# Reshaping a nanobody against a YqcC-like protein

The surface this nanobody covers is made of two helical stretches and the loops that follow them, on a YqcC-like domain-containing protein from Ferrimonas balearica. Every structure and every effect on binding described here is computed by a prediction model, not measured at the bench.

Target: MPHSAPISVTLDAIEHAMKVAGLWQTVPPSPEALASSQPFCCDTLTFEQWCQWILLPRLRALLDAGMPLPGNAAMAPMGEEMWRGRPECEPVLEQLRLLDNQLSGTPE

Starting nanobody: DVQLVESGGGLVQPGGSLRLSCAASESIFRSNDMAWYRQGPGEQRELVAVILIGLGTEYADSVKGRFTISRDNAKNMVYLLMSNLRPEDTAVYYCNRLTGGPWGQGTQVTVSS

This is the structural model for those sequences.
């Protein structure tokens, strides 16, 4: 494999790992929960909900449009804190760490 | 149910400027990344500018340095300041969430000498 996998592959791997870990939902959060004004929707969503329903769609929409990606989110540290003591989440954390590295190396 | 209303389009000469406005319902606007899209004749709708909650703005290469997206959270408004307009900027302009949804009627921008 190349040294850097395409970001789109990493997003797909996050989705897959989340499904394997039992973190992926088929029913979206309520419109009210998604409308939170707090960072990460932290008052209304779990971190896995934020990943599934905000983060992944955001990054996919930007990639599909050929738009620059944000380079400053530290998602893996958030996941390490929120999923502490849940070893089934480690494969997801591995992909979030890769994503963080890819985003920090993305040209501005 | 009308959730997005774009306005401010018109006919302008090359090199000119326009300021587009978008009134969005609170349910579309609040907590969502907002974007401007455009669709030229016979073209697919394309994203041209986005304002990302907590992160800032990004632009398509074709408009970078010429367009500025902004938002007014108190009024649920999104704006697109377009400067140094070119004929290729001619399109119907739409606002929406970054991830899409129901579309408004858009506002026509025509750049012609």
């Amino acid at each position: 494999m190349p040294h850097s996998a395409p970001i789109s592959v990493t997003l797909d791997a996050i989705e897959h790992a989340m499904k394997v870990a039992g973190l992926w939902q088929t029913v979206p959060p309520s419109p009210e929960a998604l409308a939170s004004s707090q960072p990460f929707c932290c008052d209304t969503l779990t971190f896995e909900q934020w990943c599934q329903w905000i983060l992944l769609p955001r990054l996919r929409a930007l990639l599909d449009a050929g738009m620059p990606l944000p380079g400053n989110a530290a998602m893996a540290p958030m996941g390490e804190e929120m999923w502490r003591g849940r070893p089934e989440c480690e494969p997801v954390l591995e992909q979030l760490r890769l994503l963080d590295n890819q985003l920090s190396g993305t040209p501005e | 149910d009308v959730q997005l209303v774009e306005s401010g389009g018109g006919l302008v000469q090359p090199g000119g400027s326009l300021r587009l406005s978008c009134a969005a319902s609170e349910s579309i606007f609040r907590s969502n990344d907002m974007a401007w899209y455009r669709q030229g004749p016979g073209e697919q709708r394309e994203l041209v500018a986005v304002i990302l909650i907590g992160l800032g703005t990004e632009y398509a290469d074709s408009v970078k340095g010429r367009f500025t997206i902004s938002r007014d959270n108190a009024k649920n408004m999104v704006y697109l300041l377009m400067s140094n307009l070119r004929p290729e900027d001619t399109a119907v302009y739409y606002c929406n969430r970054l991830t899409g949804g129901p579309w408004g009627q858009g506002t026509q921008v025509t750049v012609s000498s």

Numbering runs sequentially along each chain, without an antibody scheme. In the starting model, binder S31 meets target A35 and S36, while D33, L52, L98 and T99 gather around the target helix spanning P57 to L62. Binder L47, L55 and E58 cover the stretch from target A65 to P70. Each trial makes one replacement in the baseline, the best design so far.

## S31→E

Q: True or false: S31→E in CDR1 would cost the binder some predicted binding.

A: True, and the baseline stays. Serine hydrogen-bonds to the backbone of target A35 and S36. Glutamate lies against target P31 and A35 but, lacking a hydroxyl donor, loses those bonds. A new contact between binder L52 and target P70 does not compensate.

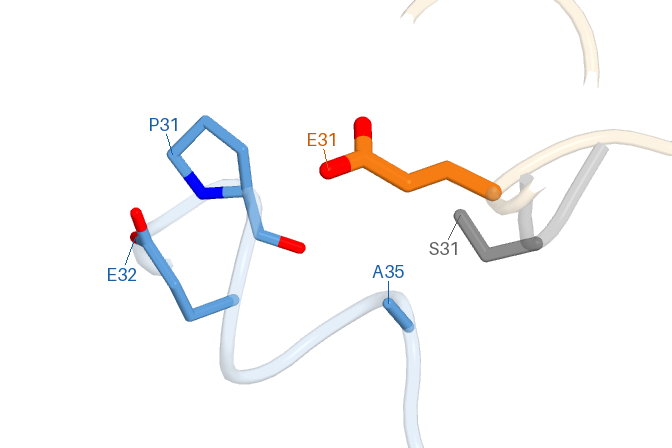
S31→E near target P31, E32 and A35, with the old side chain gray, the new one orange and target residues blue. Only one of the repeated predictions is pictured each time, with dashes for its possible hydrogen bonds; the text counts only contacts that most of the models share.

## D33→L

Q: Would you expect D33→L in CDR1 to destabilise the complex?

A: Yes, it is predicted to be greatly destabilised. Aspartate forms a salt bridge with target R58. Leucine is similar in size but uncharged, and the model cannot place this variant reliably.

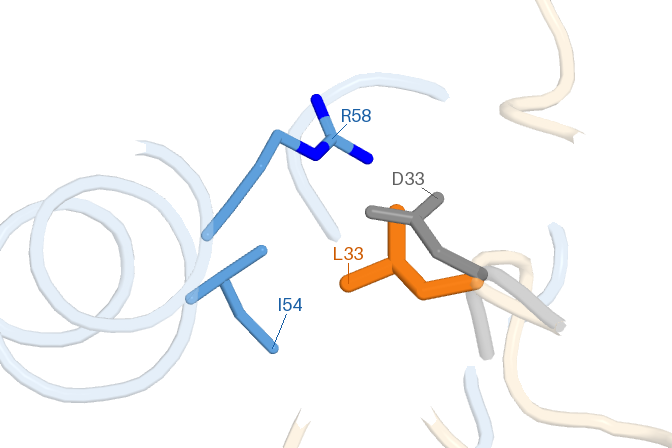
D33→L, laid onto the baseline pose, with target I54 and R58.

## L98→D

Q: Is L98→D in CDR3 likely to strengthen binding?

A: No, predicted binding weakens sharply. Leucine rests against target R58, A61 and L62, whereas aspartate yields no dependable pose. Even with an arginine nearby, this patch seems to need a nonpolar partner.

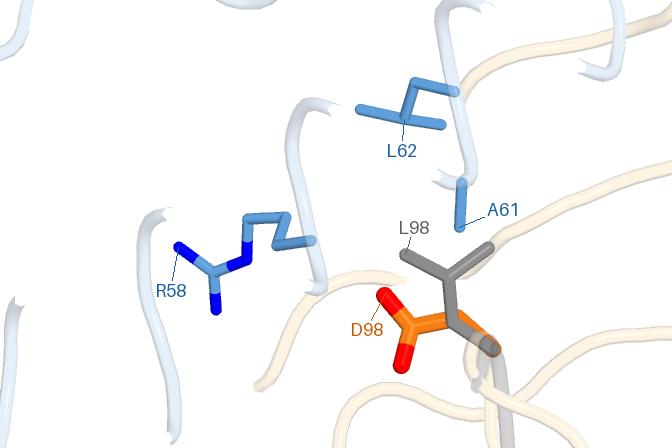
L98→D, laid onto the baseline pose, with target R58, A61 and L62.

## D33→M

Q: Is this binder improved by D33→M?

A: It appears not; predicted binding is far worse. Methionine is flexible but has no charge to pair with target R58, and the binder's placement becomes uncertain.

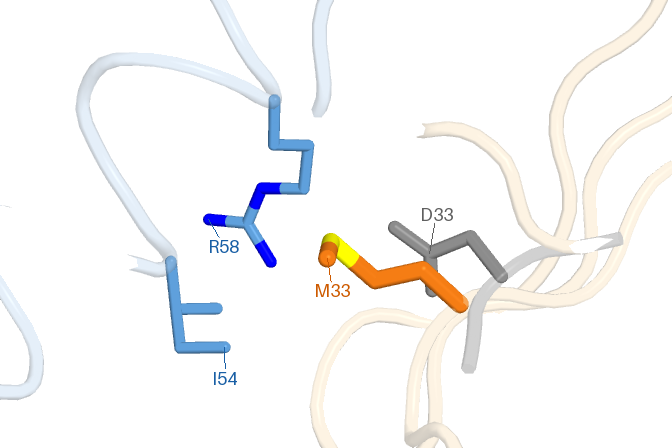
D33→M with target I54 and R58.

## D33→G

Q: Is D33→G a gain or a loss for binding, in your view?

A: A heavy predicted loss. Glycine removes the salt bridge to target R58, and no trustworthy pose emerges. Since it adds no bulk, crowding alone is unlikely to explain this position's sensitivity.

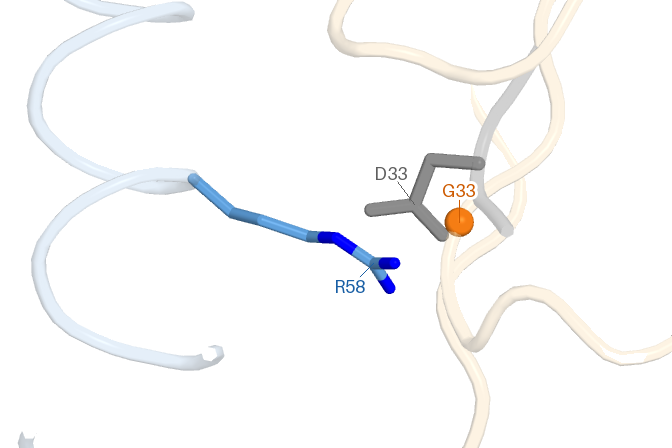
D33→G with target R58.

## R30→Q

Q: True or false: R30→Q in CDR1 would cost the binder some predicted binding.

A: False; it is about unchanged, and the baseline stays. Arginine only grazes target A35 and S37, and glutamine makes no consistent contact. In this pose there seems little to lose.

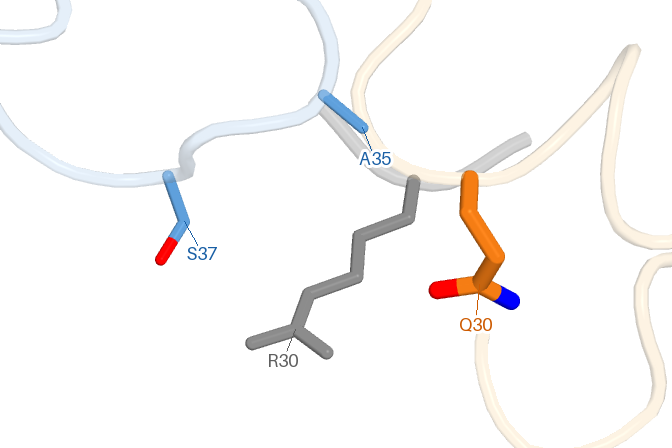
R30→Q with target A35 and S37.

## V50→T

Q: Would you expect V50→T in CDR2 to destabilise the complex?

A: No, predicted stability stays about the same, so valine remains. Threonine has nearly the same shape and brushes target L62 and M67 just as lightly, which may be why its hydroxyl is tolerated.

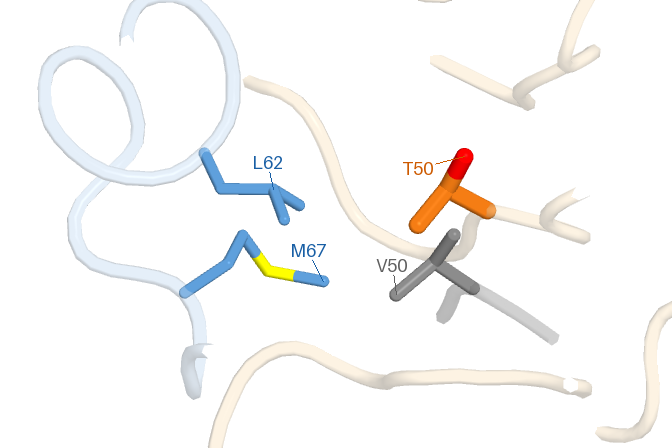
V50→T with target L62 and M67.

## L98→F

Q: Is L98→F likely to strengthen binding?

A: No, it is predicted to weaken it greatly. Leucine's fit against target R58, A61 and L62 gives way to an uncertain pose. Phenylalanine is hydrophobic too, so size and shape probably matter alongside nonpolar character.

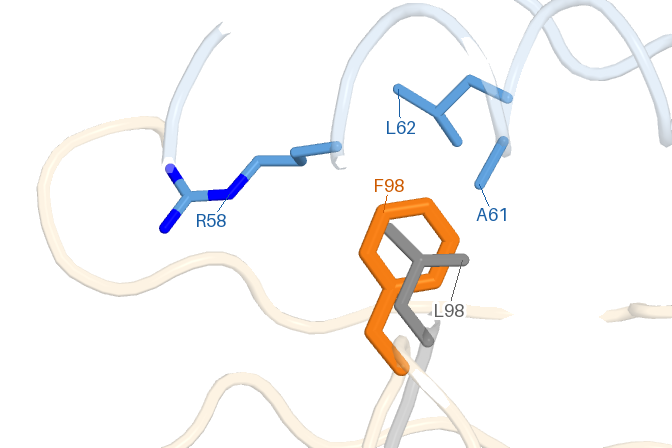
L98→F with target R58, A61 and L62.

## D33→E

Q: Is this binder improved by D33→E?

A: It appears not; predicted binding falls steeply. Glutamate keeps the charge, yet the model finds no convincing arrangement. Together with the leucine, methionine and glycine results, this suggests that pairing with target R58 needs both aspartate's charge and its short reach.

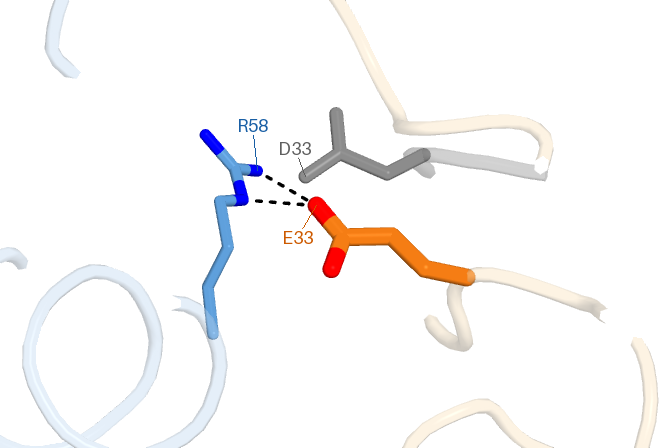
D33→E with target R58.

## S31→G

Q: Would you call S31→G a gain or a loss for binding?

A: A predicted gain, and it becomes the baseline. Serine's hydrogen bonds to target A35 and S36 disappear, and glycine only skims P31, L34 and A35, so its own contacts do not explain the gain. Losing the side chain may let the loop settle differently: binder R30 now lies against target P31 and E32, forming a salt bridge with the latter.

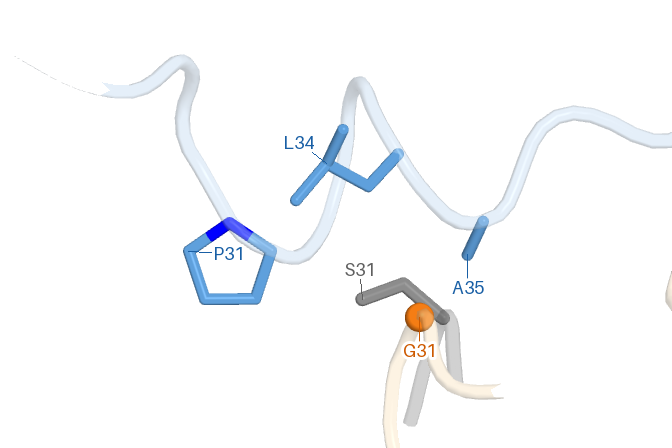
S31→G, with the old binder laid onto the new pose, beside target P31, L34 and A35.

## R30→I

Q: True or false: R30→I would cost the binder some predicted binding.

A: False; predicted binding improves, and I30 joins G31 in the baseline. Isoleucine gives up the salt bridge with target E32 but keeps contact with P31, and binder I53 gains contact with target A35. Nonpolar contact with the proline ring may be worth more than an ion pair competing with water.

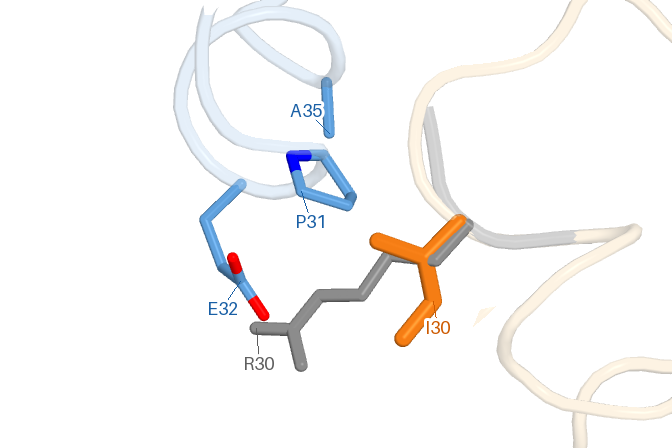
R30→I with target P31, E32 and A35.

## G31→Y

Q: Would you expect G31→Y to destabilise the complex?

A: Yes, severely, in the prediction. Tyrosine presses against target P31 and E32, but binder I30 loses its hold on P31. The large ring seems to displace its neighbour from a useful contact.

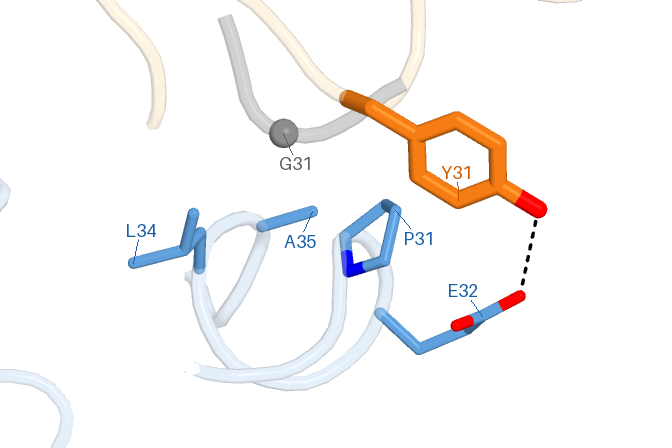
G31→Y with target P31, E32, L34 and A35.

## I53→L

Q: Is I53→L in CDR2 likely to strengthen binding?

A: No, it is predicted to weaken it. The binder's backbone hydrogen bond to target R58 survives, but the contact with A35 goes. Leucine branches farther from the backbone than isoleucine and apparently fits this spot less well.

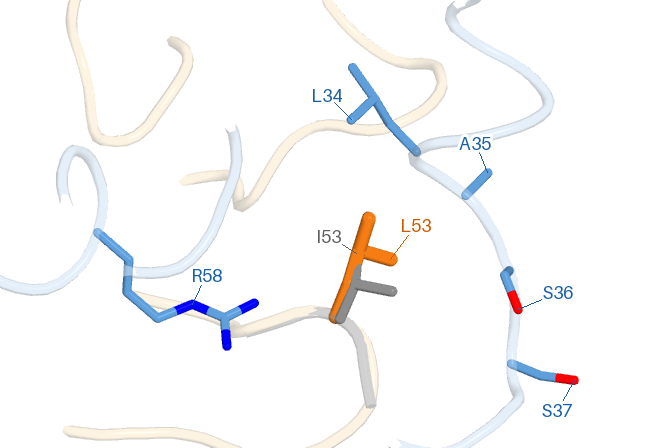
I53→L with target L34, A35, S36, S37 and R58.

## Y59→A

Q: Is this binder improved by Y59→A in CDR2?

A: It appears not; predicted binding hardly changes, and tyrosine stays. It sits at the fringe of target M67 and P68, and alanine still grazes M67. The ring seems to contribute little here.

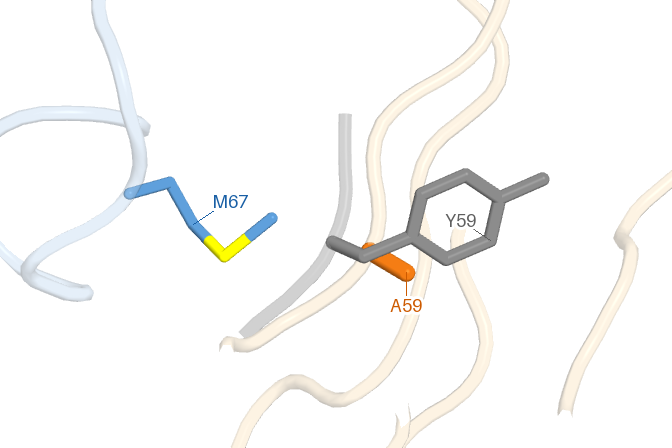
Y59→A with target M67.

## G31→N

Q: Is G31→N a gain or a loss for binding, in your view?

A: A large predicted loss. Asparagine hydrogen-bonds to the backbone of target A35 and S36, as serine did, and also contacts S37. However, binder I30 loses target P31, and binder I53 loses target A35. Glycine has outdone each side chain tried here, perhaps because it leaves room for the surrounding residues to fit.

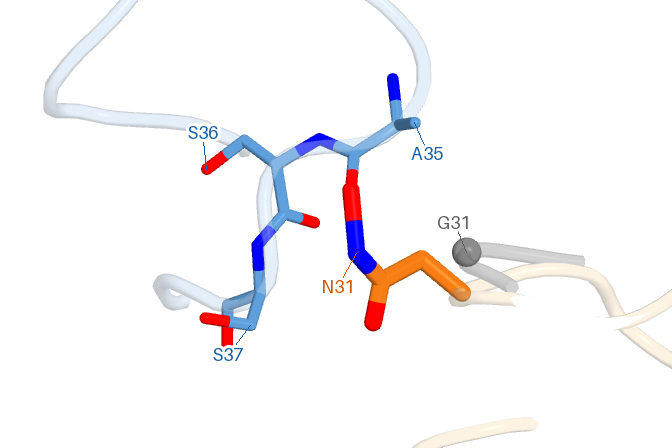
G31→N, with the old binder laid onto the new pose, beside target A35, S36 and S37.

## I53→D

Q: True or false: I53→D would cost the binder some predicted binding.

A: True, and a great deal of it. As with leucine, the backbone bond to target R58 persists and the A35 contact is lost, although binder L52 picks up target L62. Putting a charge into a nonpolar contact may explain the larger penalty.

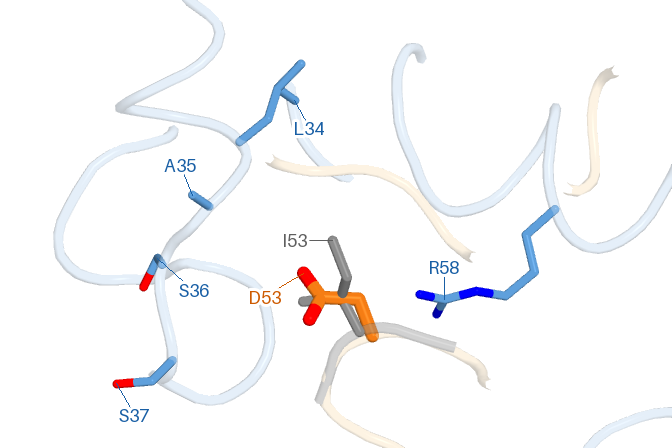
I53→D with target L34, A35, S36, S37 and R58.

## L55→V

Q: Would you expect L55→V in CDR2 to destabilise the complex?

A: No, the complex is predicted to be stabilised, and V55 enters the baseline. Leucine rests on target P70, while the shorter valine only brushes R58 and P70. These lighter contacts do not account for the improvement.

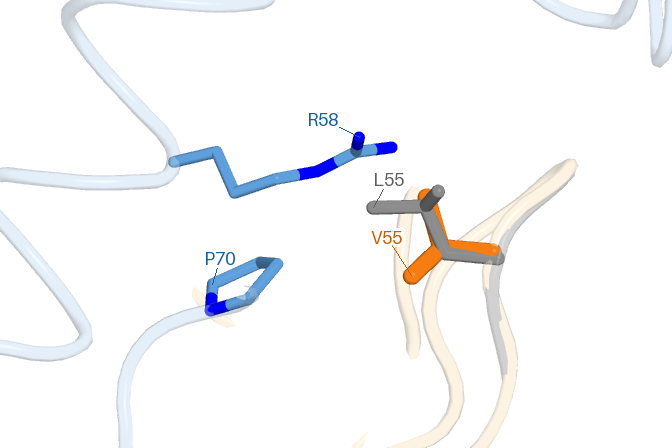
L55→V with target R58 and P70.

## V50→I

Q: Is V50→I likely to strengthen binding?

A: No, predicted binding weakens, and valine stays. Isoleucine trades light touches on target L62 and M67 for firmer contact with M67 alone. Since the valine-sized threonine is tolerated, the extra bulk is the likely problem.

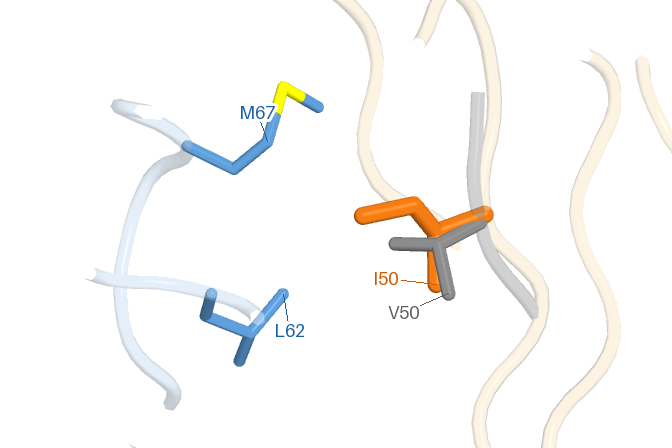
V50→I with target L62 and M67.

## The final design

The best design carries R30→I, S31→G and L55→V. It is predicted to bind far better than the starting nanobody, with a confidently modelled interface.

Final nanobody: DVQLVESGGGLVQPGGSLRLSCAASESIFIGNDMAWYRQGPGEQRELVAVILIGVGTEYADSVKGRFTISRDNAKNMVYLLMSNLRPEDTAVYYCNRLTGGPWGQGTQVTVSS

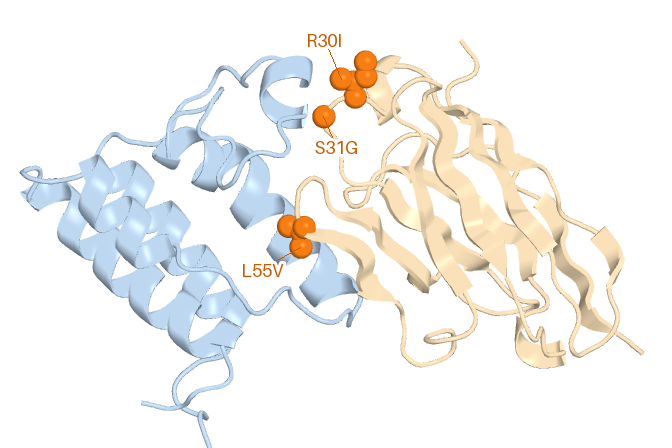
The final complex, with the target pale blue, the binder pale orange and the side chains that differ from the start as orange spheres.

## What this target wants from a binder

The predictions favor a close match to the helix carrying target R58. That means aspartate at binder position 33 for the salt bridge, and leucine at 98 against target R58, A61 and L62. Even related side chains, glutamate at 33 or phenylalanine at 98, are best avoided.

Around target P31 and A35, they favor isoleucines at binder positions 30 and 53, with glycine at 31. Avoid side chains at 31, even those offering hydrogen bonds, and avoid leucine or aspartate at 53. Valine is preferred to leucine at 55, and position 50 should stay valine-sized, while the ring at 59 seems dispensable.

The rest of the modelled interface rests on binder L47 against target A65 and M67, L52 against target R58, E58 against target P68, and T99 against target P57. These positions are not varied here, so their preferences remain open.